Target, endo-1,4-beta-xylanase A from Oscillospiraceae (possibly a single domain): MSDREFAPGSTLTRAMVAQMLYSLEGKPAAGSADFADVAEGAWYADAISWAAGEGIVSGYGDTFGPNDPITREQLAAILYRYAQNEGYKTSQSGKGTEGYLDASSISSYAVKAMDWAVNAGLLSGKGNNTLAPTAGATRAEVAQIFMNFCKDIAK

Starting binder, a 69-residue minibinder: MEFRVLVDEIPSSDDQFFDVLESEENEEVFLGFWQIVREDGNVYFVFAGLSPEEAEELERLWEEIKASR

Backbone model:
């Protein structure tokens, strides 16, 4: 199948984020993780299996949601866990999300990752003093966050 | 065809590099798969599976973005 058809419109999906990390790592041996909504022959199957096997992604119990839009807090959590696995700096000197109007809406699993991502300059406010943690990340936002991560952290 | 952008050359701040890539005008050129690859200590953002026309248009847009900084 053509890679061009798996991303209709402007939506960046959870599977695409997993695939970007998989490619960054040189497409290592796939893990053994299974999700009910990830078919063995799907283009993202190896990336998701690898990422889940490494503890980088967790899914939603039995499902991964490969075609779901990636949220800003999910992206932060994925990068945080990847950075931990690779030994990159994930320490933080404070709560980077403190003072944002919607900090309390950050899901509990993502609080440390969001604090880290804001402190590291990977994720910034939306201009109305909010972080919009559960909003979908645009393709431009994800790409910029990945670029800054690679430039500043994953050396 | 592939078009590769060295990540160190991509603006790291408020420049709207990827907003241009997502515009309706450029949608067909950039609907394909994006990858980030590491080669010899460099990191590249890679557009794969491009036709020659798509690669040429993307290169033209990239040069225009660089010139506007």
């Amino acid at each position: 199948m053509s890679d061009r058809e798996f991303a209709p419109g402007s939506t960046l999906t959870r599977a695409m984020v997993a695939q970007m990390l998989y490619s960054l790592e040189g497409k290592p041996a796939a893990g053994s993780a299974d999700f009910a909504d990830v078919a063995e022959g799907a283009w993202y199957a190896d990336a998701i299996s690898w990422a889940a096997g490494e503890g980088i992604v967790s899914g939603y119990g039995d499902t991964f949601g490969p075609n779901d839009p990636i949220t800003r807090e999910q992206l932060a959590a994925i990068l945080y866990r990847y950075a931990q696995n690779e030994g990159y700096k994930t320490s933080q000197s404070g709560k980077g999300t403190e003072g944002y109007l919607d900090a309390s809406s950050i899901s509990s699993y993502a609080v440390k990752a969001m604090d880290w991502a804001v402190n590291a300059g990977l994720l910034s406010g939306k201009g109305n003093n909010t972080l919009a943690p559960t909003a979908g990340a645009t393709r431009a936002e994800v790409a910029q966050i990945f670029m800054n991560f690679c430039k500043d952290i994953a050396k | 065809m592939e078009f590769r952008v060295l990540v160190d050359e991509i603006p790291s701040s408020d420049d709207q590099f990827f907003d241009v890539l997502e515009s309706e005008e450029n949608e067909e050129v950039f609907l394909g798969f994006w990858q980030i690859v590491r080669e010899d200590g460099n990191v590249y953002f890679v557009f794969a599976g491009l036709s020659p026309e798509e690669a040429e248009e993307l290169e033209r847009l990239w040069e225009e973005i660089k010139a506007s900084r």

The site was largely helical. It included the target's nonpolar M20, L24, A140, A143, F146, M147 and C150, along with polar S23 and charged R4, R139 and K151. The binder met it with an early loop, its first helix, its second and third strands and, at E54, its second helix. All structures and binding outcomes were computational estimates, and none was measured. Each mutant was compared with the parent, the best binder up to that point.

## Mutant 1

Following V7Y, I10V and I36W, predicted binding was reduced. In the parent, binder V7 and I10 lay against target M147, while binder I36 met target M20 and F146. The mutant had no reliable pose. The bulky rings may have crowded these nonpolar contacts, although no substitution was tested alone.

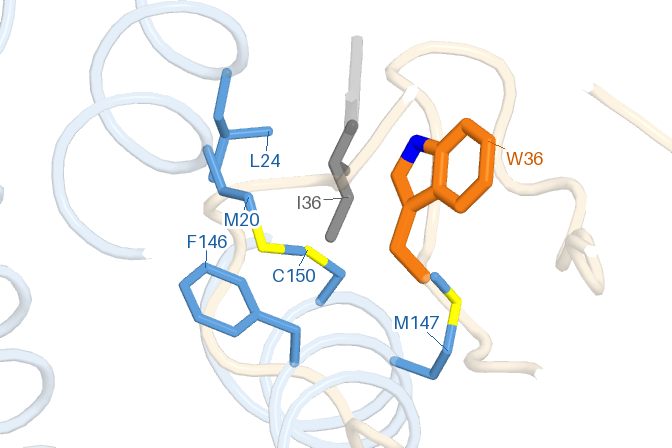
I36W on the parent's pose near target M20, L24 and F146, with the old side chain gray, the new one orange and target residues blue. Dashes in these pictures mark polar contacts in a single prediction; only those that persist from model to model count as bonds in the text.

## Mutant 2

S12N, F18L, E22V and L50Q together appeared detrimental to predicted binding. Binder S12 and L50 had been peripheral, whereas F18 covered target A140, A143, Q144 and M147, and E22 hydrogen-bonded to the target backbone. No dependable pose emerged, but leucine plausibly covered less of that helical surface than the aromatic ring had.

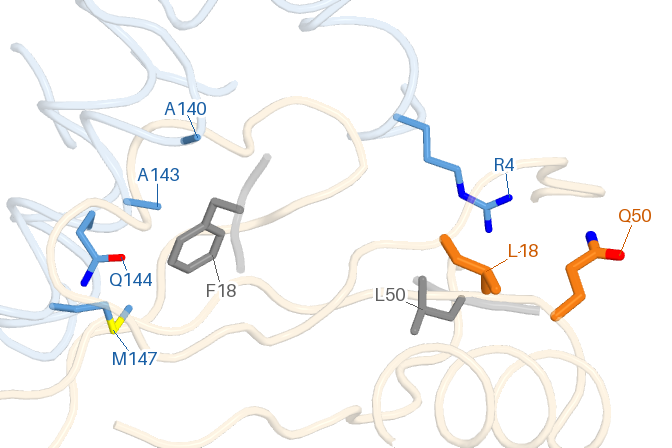
F18L and L50Q on the parent's pose, with target R4, A143 and M147.

## Mutant 3

In this model, I10Q, I36T and E54D left the binder worse at binding the target, with its placement uncertain. The first two put polar groups where isoleucines had touched target M147, M20 and F146. The third shortened the acid that paired with target R4. Any of these could have contributed.

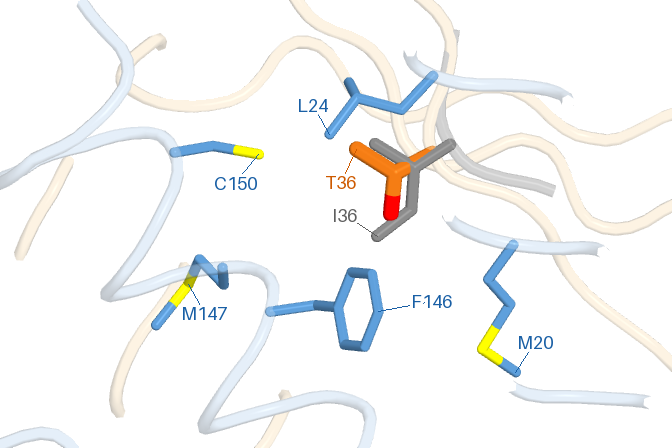
I36T beside target M20, L24 and F146.

## Mutant 4

Following F33N, L50F and E54N, predicted binding was essentially unaltered. At binder position 33, contact with target Q19 and W43 gave way to a glancing touch on target R139. Binder F50 made no consistent contact, N54 lost the salt bridge to target R4, and the pose moved. These parent contacts therefore seemed dispensable, at least in this combination.

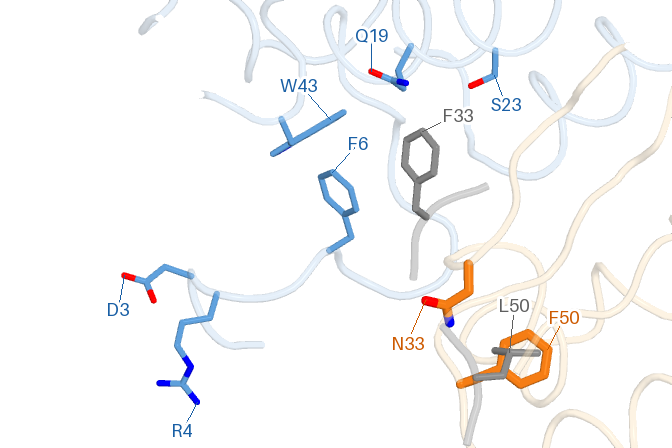
F33N and L50F, with target R4, Q19 and W43.

## Mutant 5

V7L, F18L and R38I appeared detrimental to modelled binding, and the pose was unresolved. Binder V7 had touched target M147 and K151, and the ring at position 18 was again removed. Isoleucine also lacked the side-chain donors with which binder R38 could hydrogen-bond to the backbone of target A154.

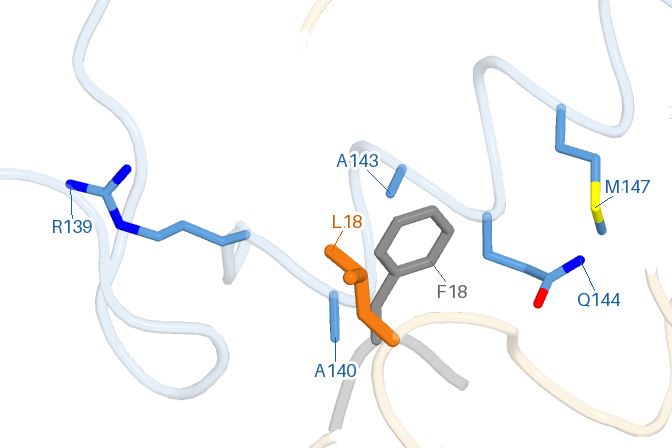
F18L near target A140, A143, Q144 and M147.

## Mutant 6

In this model, E22A left the binder no better or worse at binding the target. The glutamate, in the first helix, had hydrogen-bonded to the backbone of target R139 and A140, while alanine only grazed A140. Those bonds apparently added little, perhaps because they barely repaid the cost of stripping water from a charged group.

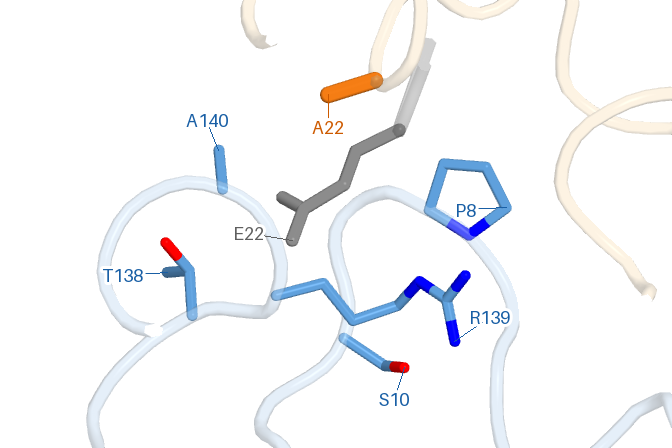
E22A beside target R139 and A140.

## Mutant 7

Following V7L, E22A, Q35D and I36V, predicted binding was enhanced, and this mutant became the parent. Binder L7 added contact with target C150 to those with M147 and K151, though it lost its backbone hydrogen bond. Binder D35 still bonded to target S23, V36 kept the isoleucine's contacts, and A22 only brushed target A140.

The pose shifted, bringing binder R38 into a hydrogen bond with the backbone of target L24 and binder V43 against that residue. Leucine's longer reach may have helped, but no substitution could be credited individually.

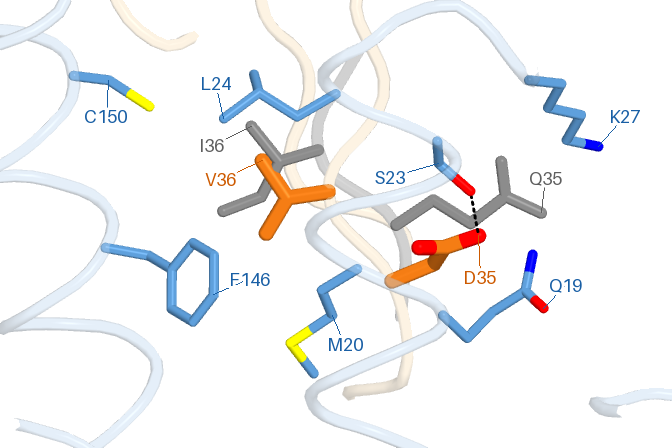
I36V and Q35D, with target M20, S23, L24 and F146.

## Mutant 8

S12Y, W34S, V36I and R38W appeared detrimental to predicted binding, and no trustworthy pose was obtained. Binder S12 had been marginal, and isoleucine had already fitted position 36. Likelier causes were the loss of binder W34's nonpolar contact with target M16 and W43, or a rigid ring replacing the arginine beside target L24.

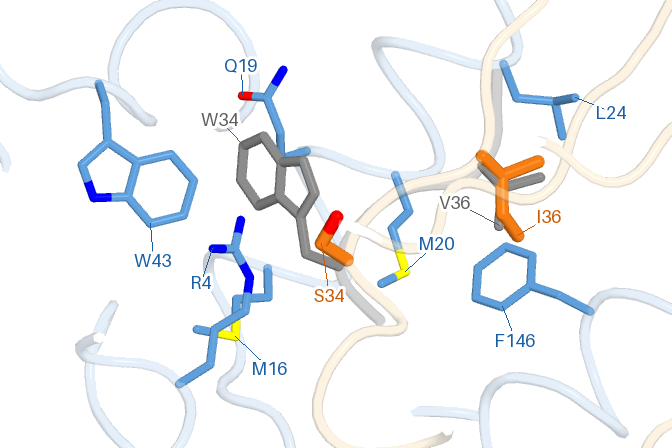
V36I and W34S, with target M16, M20, W43 and F146.

## Mutant 9

In this model, S13D, L31D and V43P left the binder worse at binding the target, without a well-defined pose. Binder S13 had only skimmed the surface. The other substitutions put a charge where leucine had met target F6, and a proline into the third strand next to target L24.

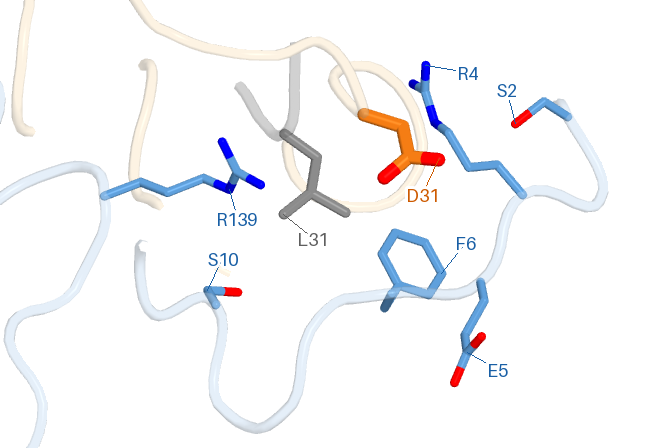
L31D on the parent's pose near target R4, E5 and F6.

## Mutant 10

Following V43P alone, predicted binding was sharply reduced, and the binder could not be placed reliably. The valine had rested on target L24. Proline lacks the backbone NH used in strand pairing, so it probably disturbed the binder's sheet as well as this contact. It could also have accounted for the previous mutant's decline.

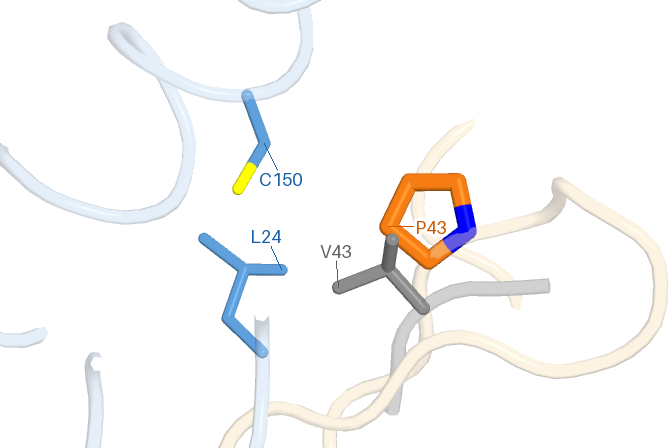
V43P beside target L24 and C150.

## Mutant 11

I10L appeared inconsequential for predicted binding and was not retained. Like isoleucine, leucine in this loop lay against target M147 and made a backbone hydrogen bond to target K151. The position evidently accepted either branching pattern in a nonpolar side chain of this size.

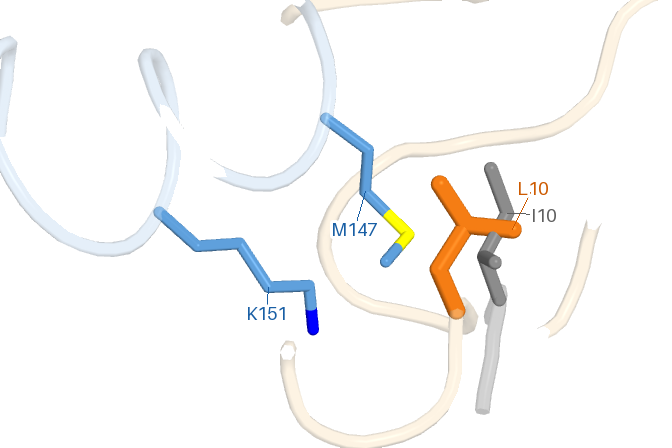
I10L beside target M147 and K151.

## Mutant 12

In this model, E27S, L31D and E54Q left the binder worse at binding the target. Binder S27 brushed target P8, D31 nearly lost contact with target F6, and Q54 gave up the salt bridge to target R4. Since mutant 4 had tolerated losing that bridge, replacing the nonpolar leucine with an acid was a plausible, though unproven, cause.

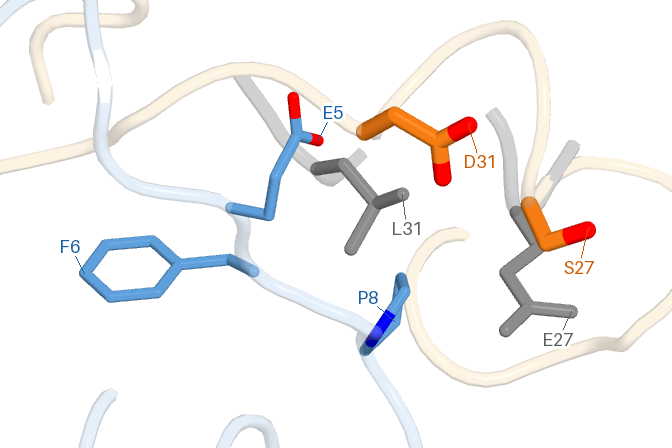
L31D and E27S, with the parent laid onto the new pose near target E5, F6 and P8.

## Mutant 13

Following Q16P, E27S and V36I, predicted binding was enhanced, and all three were carried forward. Binder P16 had no persistent target contact and S27 only grazed target F6 and G9. The restored I36, like valine, touched target M20 and F146 and bonded backbone to backbone with target L24.

Elsewhere, binder L21 gained contact with target A140 and binder W34 with target R139, while some contacts with target K151 and L24 were lost. The substituted residues' own contacts did not explain the improvement.

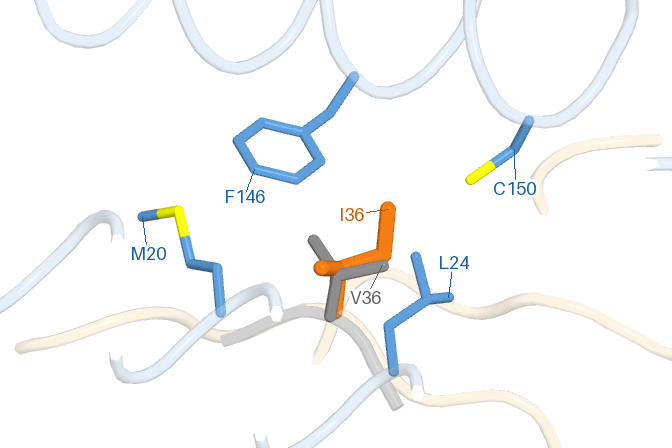
V36I beside target M20, L24 and F146.

## Mutant 14

S12M, E28F, A48E and G49Y appeared strongly detrimental to predicted binding. Binder M12 reached target K151, F28 made no lasting contact, and Y49 kept the backbone bond to target R4. Binder E48, however, sat close to target D3, where like charges would be expected to repel. The pose moved, separating binder L7 from target M147 and binder F18 from target A143.

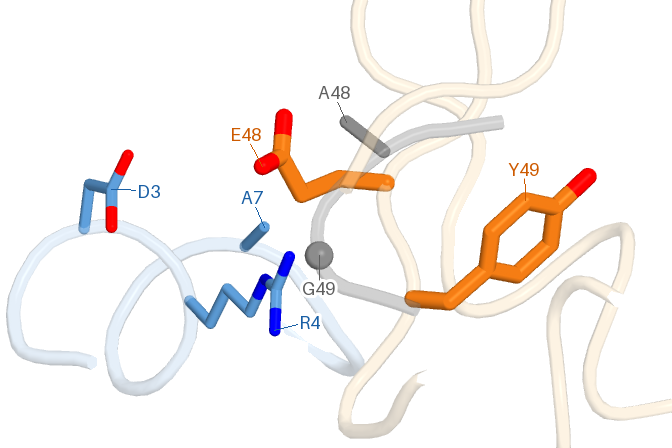
A48E and G49Y, with the parent laid onto the new pose near target D3 and R4.

## Mutant 15

In this model, I10T, S13D, A22P and D35E left the binder much worse at binding the target, with no credible pose. Threonine reduced the nonpolar surface available to target M147, and proline may have distorted the first helix. The new acids replaced binder residues that had hydrogen-bonded to target Q144 and S23. These effects could not be separated.

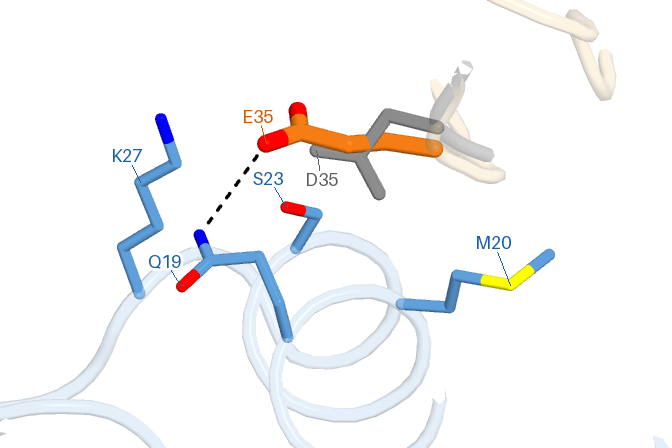
D35E near target Q19, S23 and K27.

## Mutant 16

Following I10L, R38T and F45M, predicted binding was greatly reduced and the pose was indeterminate. I10L had been neutral in an earlier parent, which pointed toward the strand substitutions. Threonine was probably too short to reproduce binder R38's bond to the backbone of target A154, and flexible methionine replaced the ring that had rested on target A143.

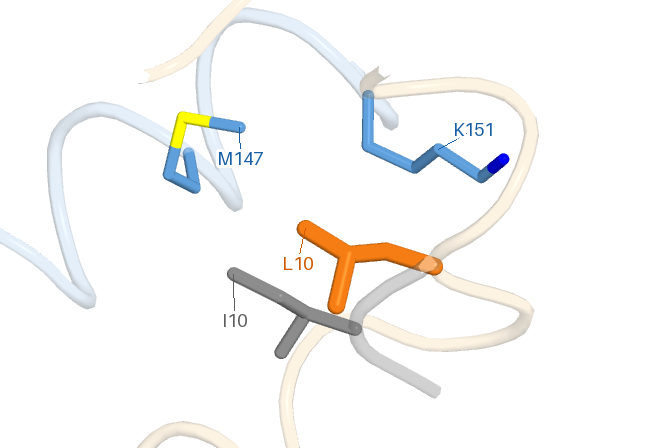
I10L next to target M147 and K151.

## Mutant 17

W34L appeared beneficial to predicted binding and was incorporated into the parent. In the second strand, tryptophan had touched target M20, R139, V142 and A143. Leucine kept only M20 and R139, while binder E24 gained a salt bridge to target R139. The smaller nonpolar side chain may have left room for that charge pair, so less contact did not mean a poorer fit.

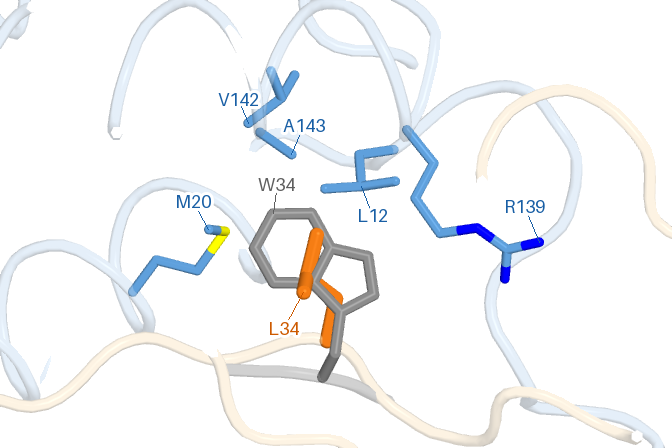
W34L among target M20, R139, V142 and A143.

## Mutant 18

In this model, F18L, L21V and F45V left the binder far worse at binding the target. Binder positions 18 and 45 both withdrew from target A143, keeping only M147, and V21 no longer reached target R139 or A140. The pose shifted and binder E24 lost its salt bridge. Shrinking these side chains together probably left the target helix poorly covered.

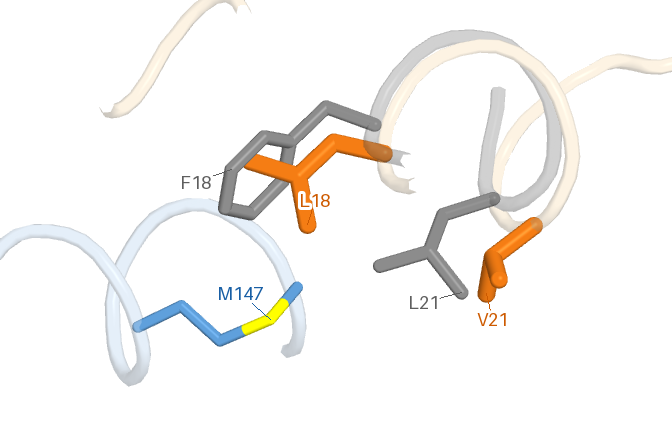
F18L and L21V, with the parent laid onto the new pose near target M147.

## Mutant 19

Following L21F, A22E, L34F and D35Q, predicted binding was reduced. Binder F21 and F34 both reached target A143, E22 touched target A140, and Q35 preserved the bond to target S23. Nevertheless, the salt bridge between binder E24 and target R139 disappeared, as did binder I36's packing against target L24. As with tryptophan at position 34, aromatic bulk may have obstructed the charge pair.

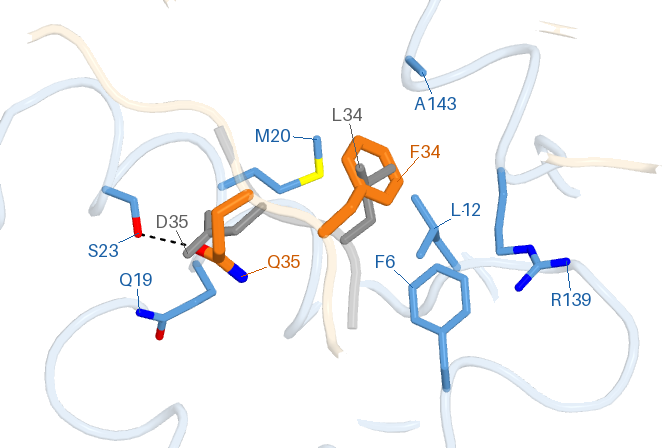
L34F and D35Q, with target L12, M20, S23 and R139.

## Final design and preferences of the site

Mutant 17 was the best design overall, carrying V7L, Q16P, E22A, E27S, W34L and Q35D. Its predicted binding far exceeded that of the starting binder, and its interface was modelled with confidence.

Final sequence: MEFRVLLDEIPSSDDPFFDVLASEENSEVFLGFLDIVREDGNVYFVFAGLSPEEAEELERLWEEIKASR

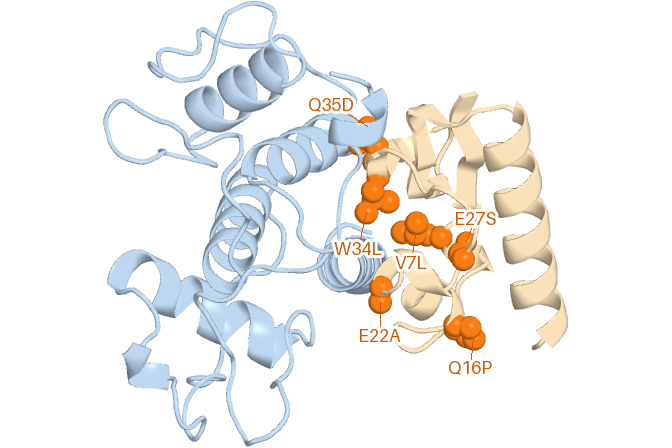
The final complex, with the target pale blue, the binder pale orange and side chains that differ from the start as orange spheres.

The predictions favored nonpolar coverage of the target's helices. Binder positions 7 and 10 suited aliphatic residues against target M147, while phenylalanines at 18 and 45 covered target A143 and M147. Isoleucine or valine at binder position 36 met target M20 and F146, and valine at 43 lay beside target C150. Near target R139, the models preferred leucine at binder position 34, apparently also at 21, together with the salt bridge from binder E24.

At the edges, the favored design used binder D35 to hydrogen-bond to target S23 and binder R38 to reach the backbone of target A154. The bonds from binder E22 were dispensable, and binder E54's salt bridge could be lost in at least one combination.

The clearest predicted liability was proline at binder position 43. Evidence from combined substitutions also argued against shrinking binder F18 or F45, replacing R38, putting polar residues at 10, 31 or 36, adding aromatic bulk near target R139, and placing an acid beside target D3.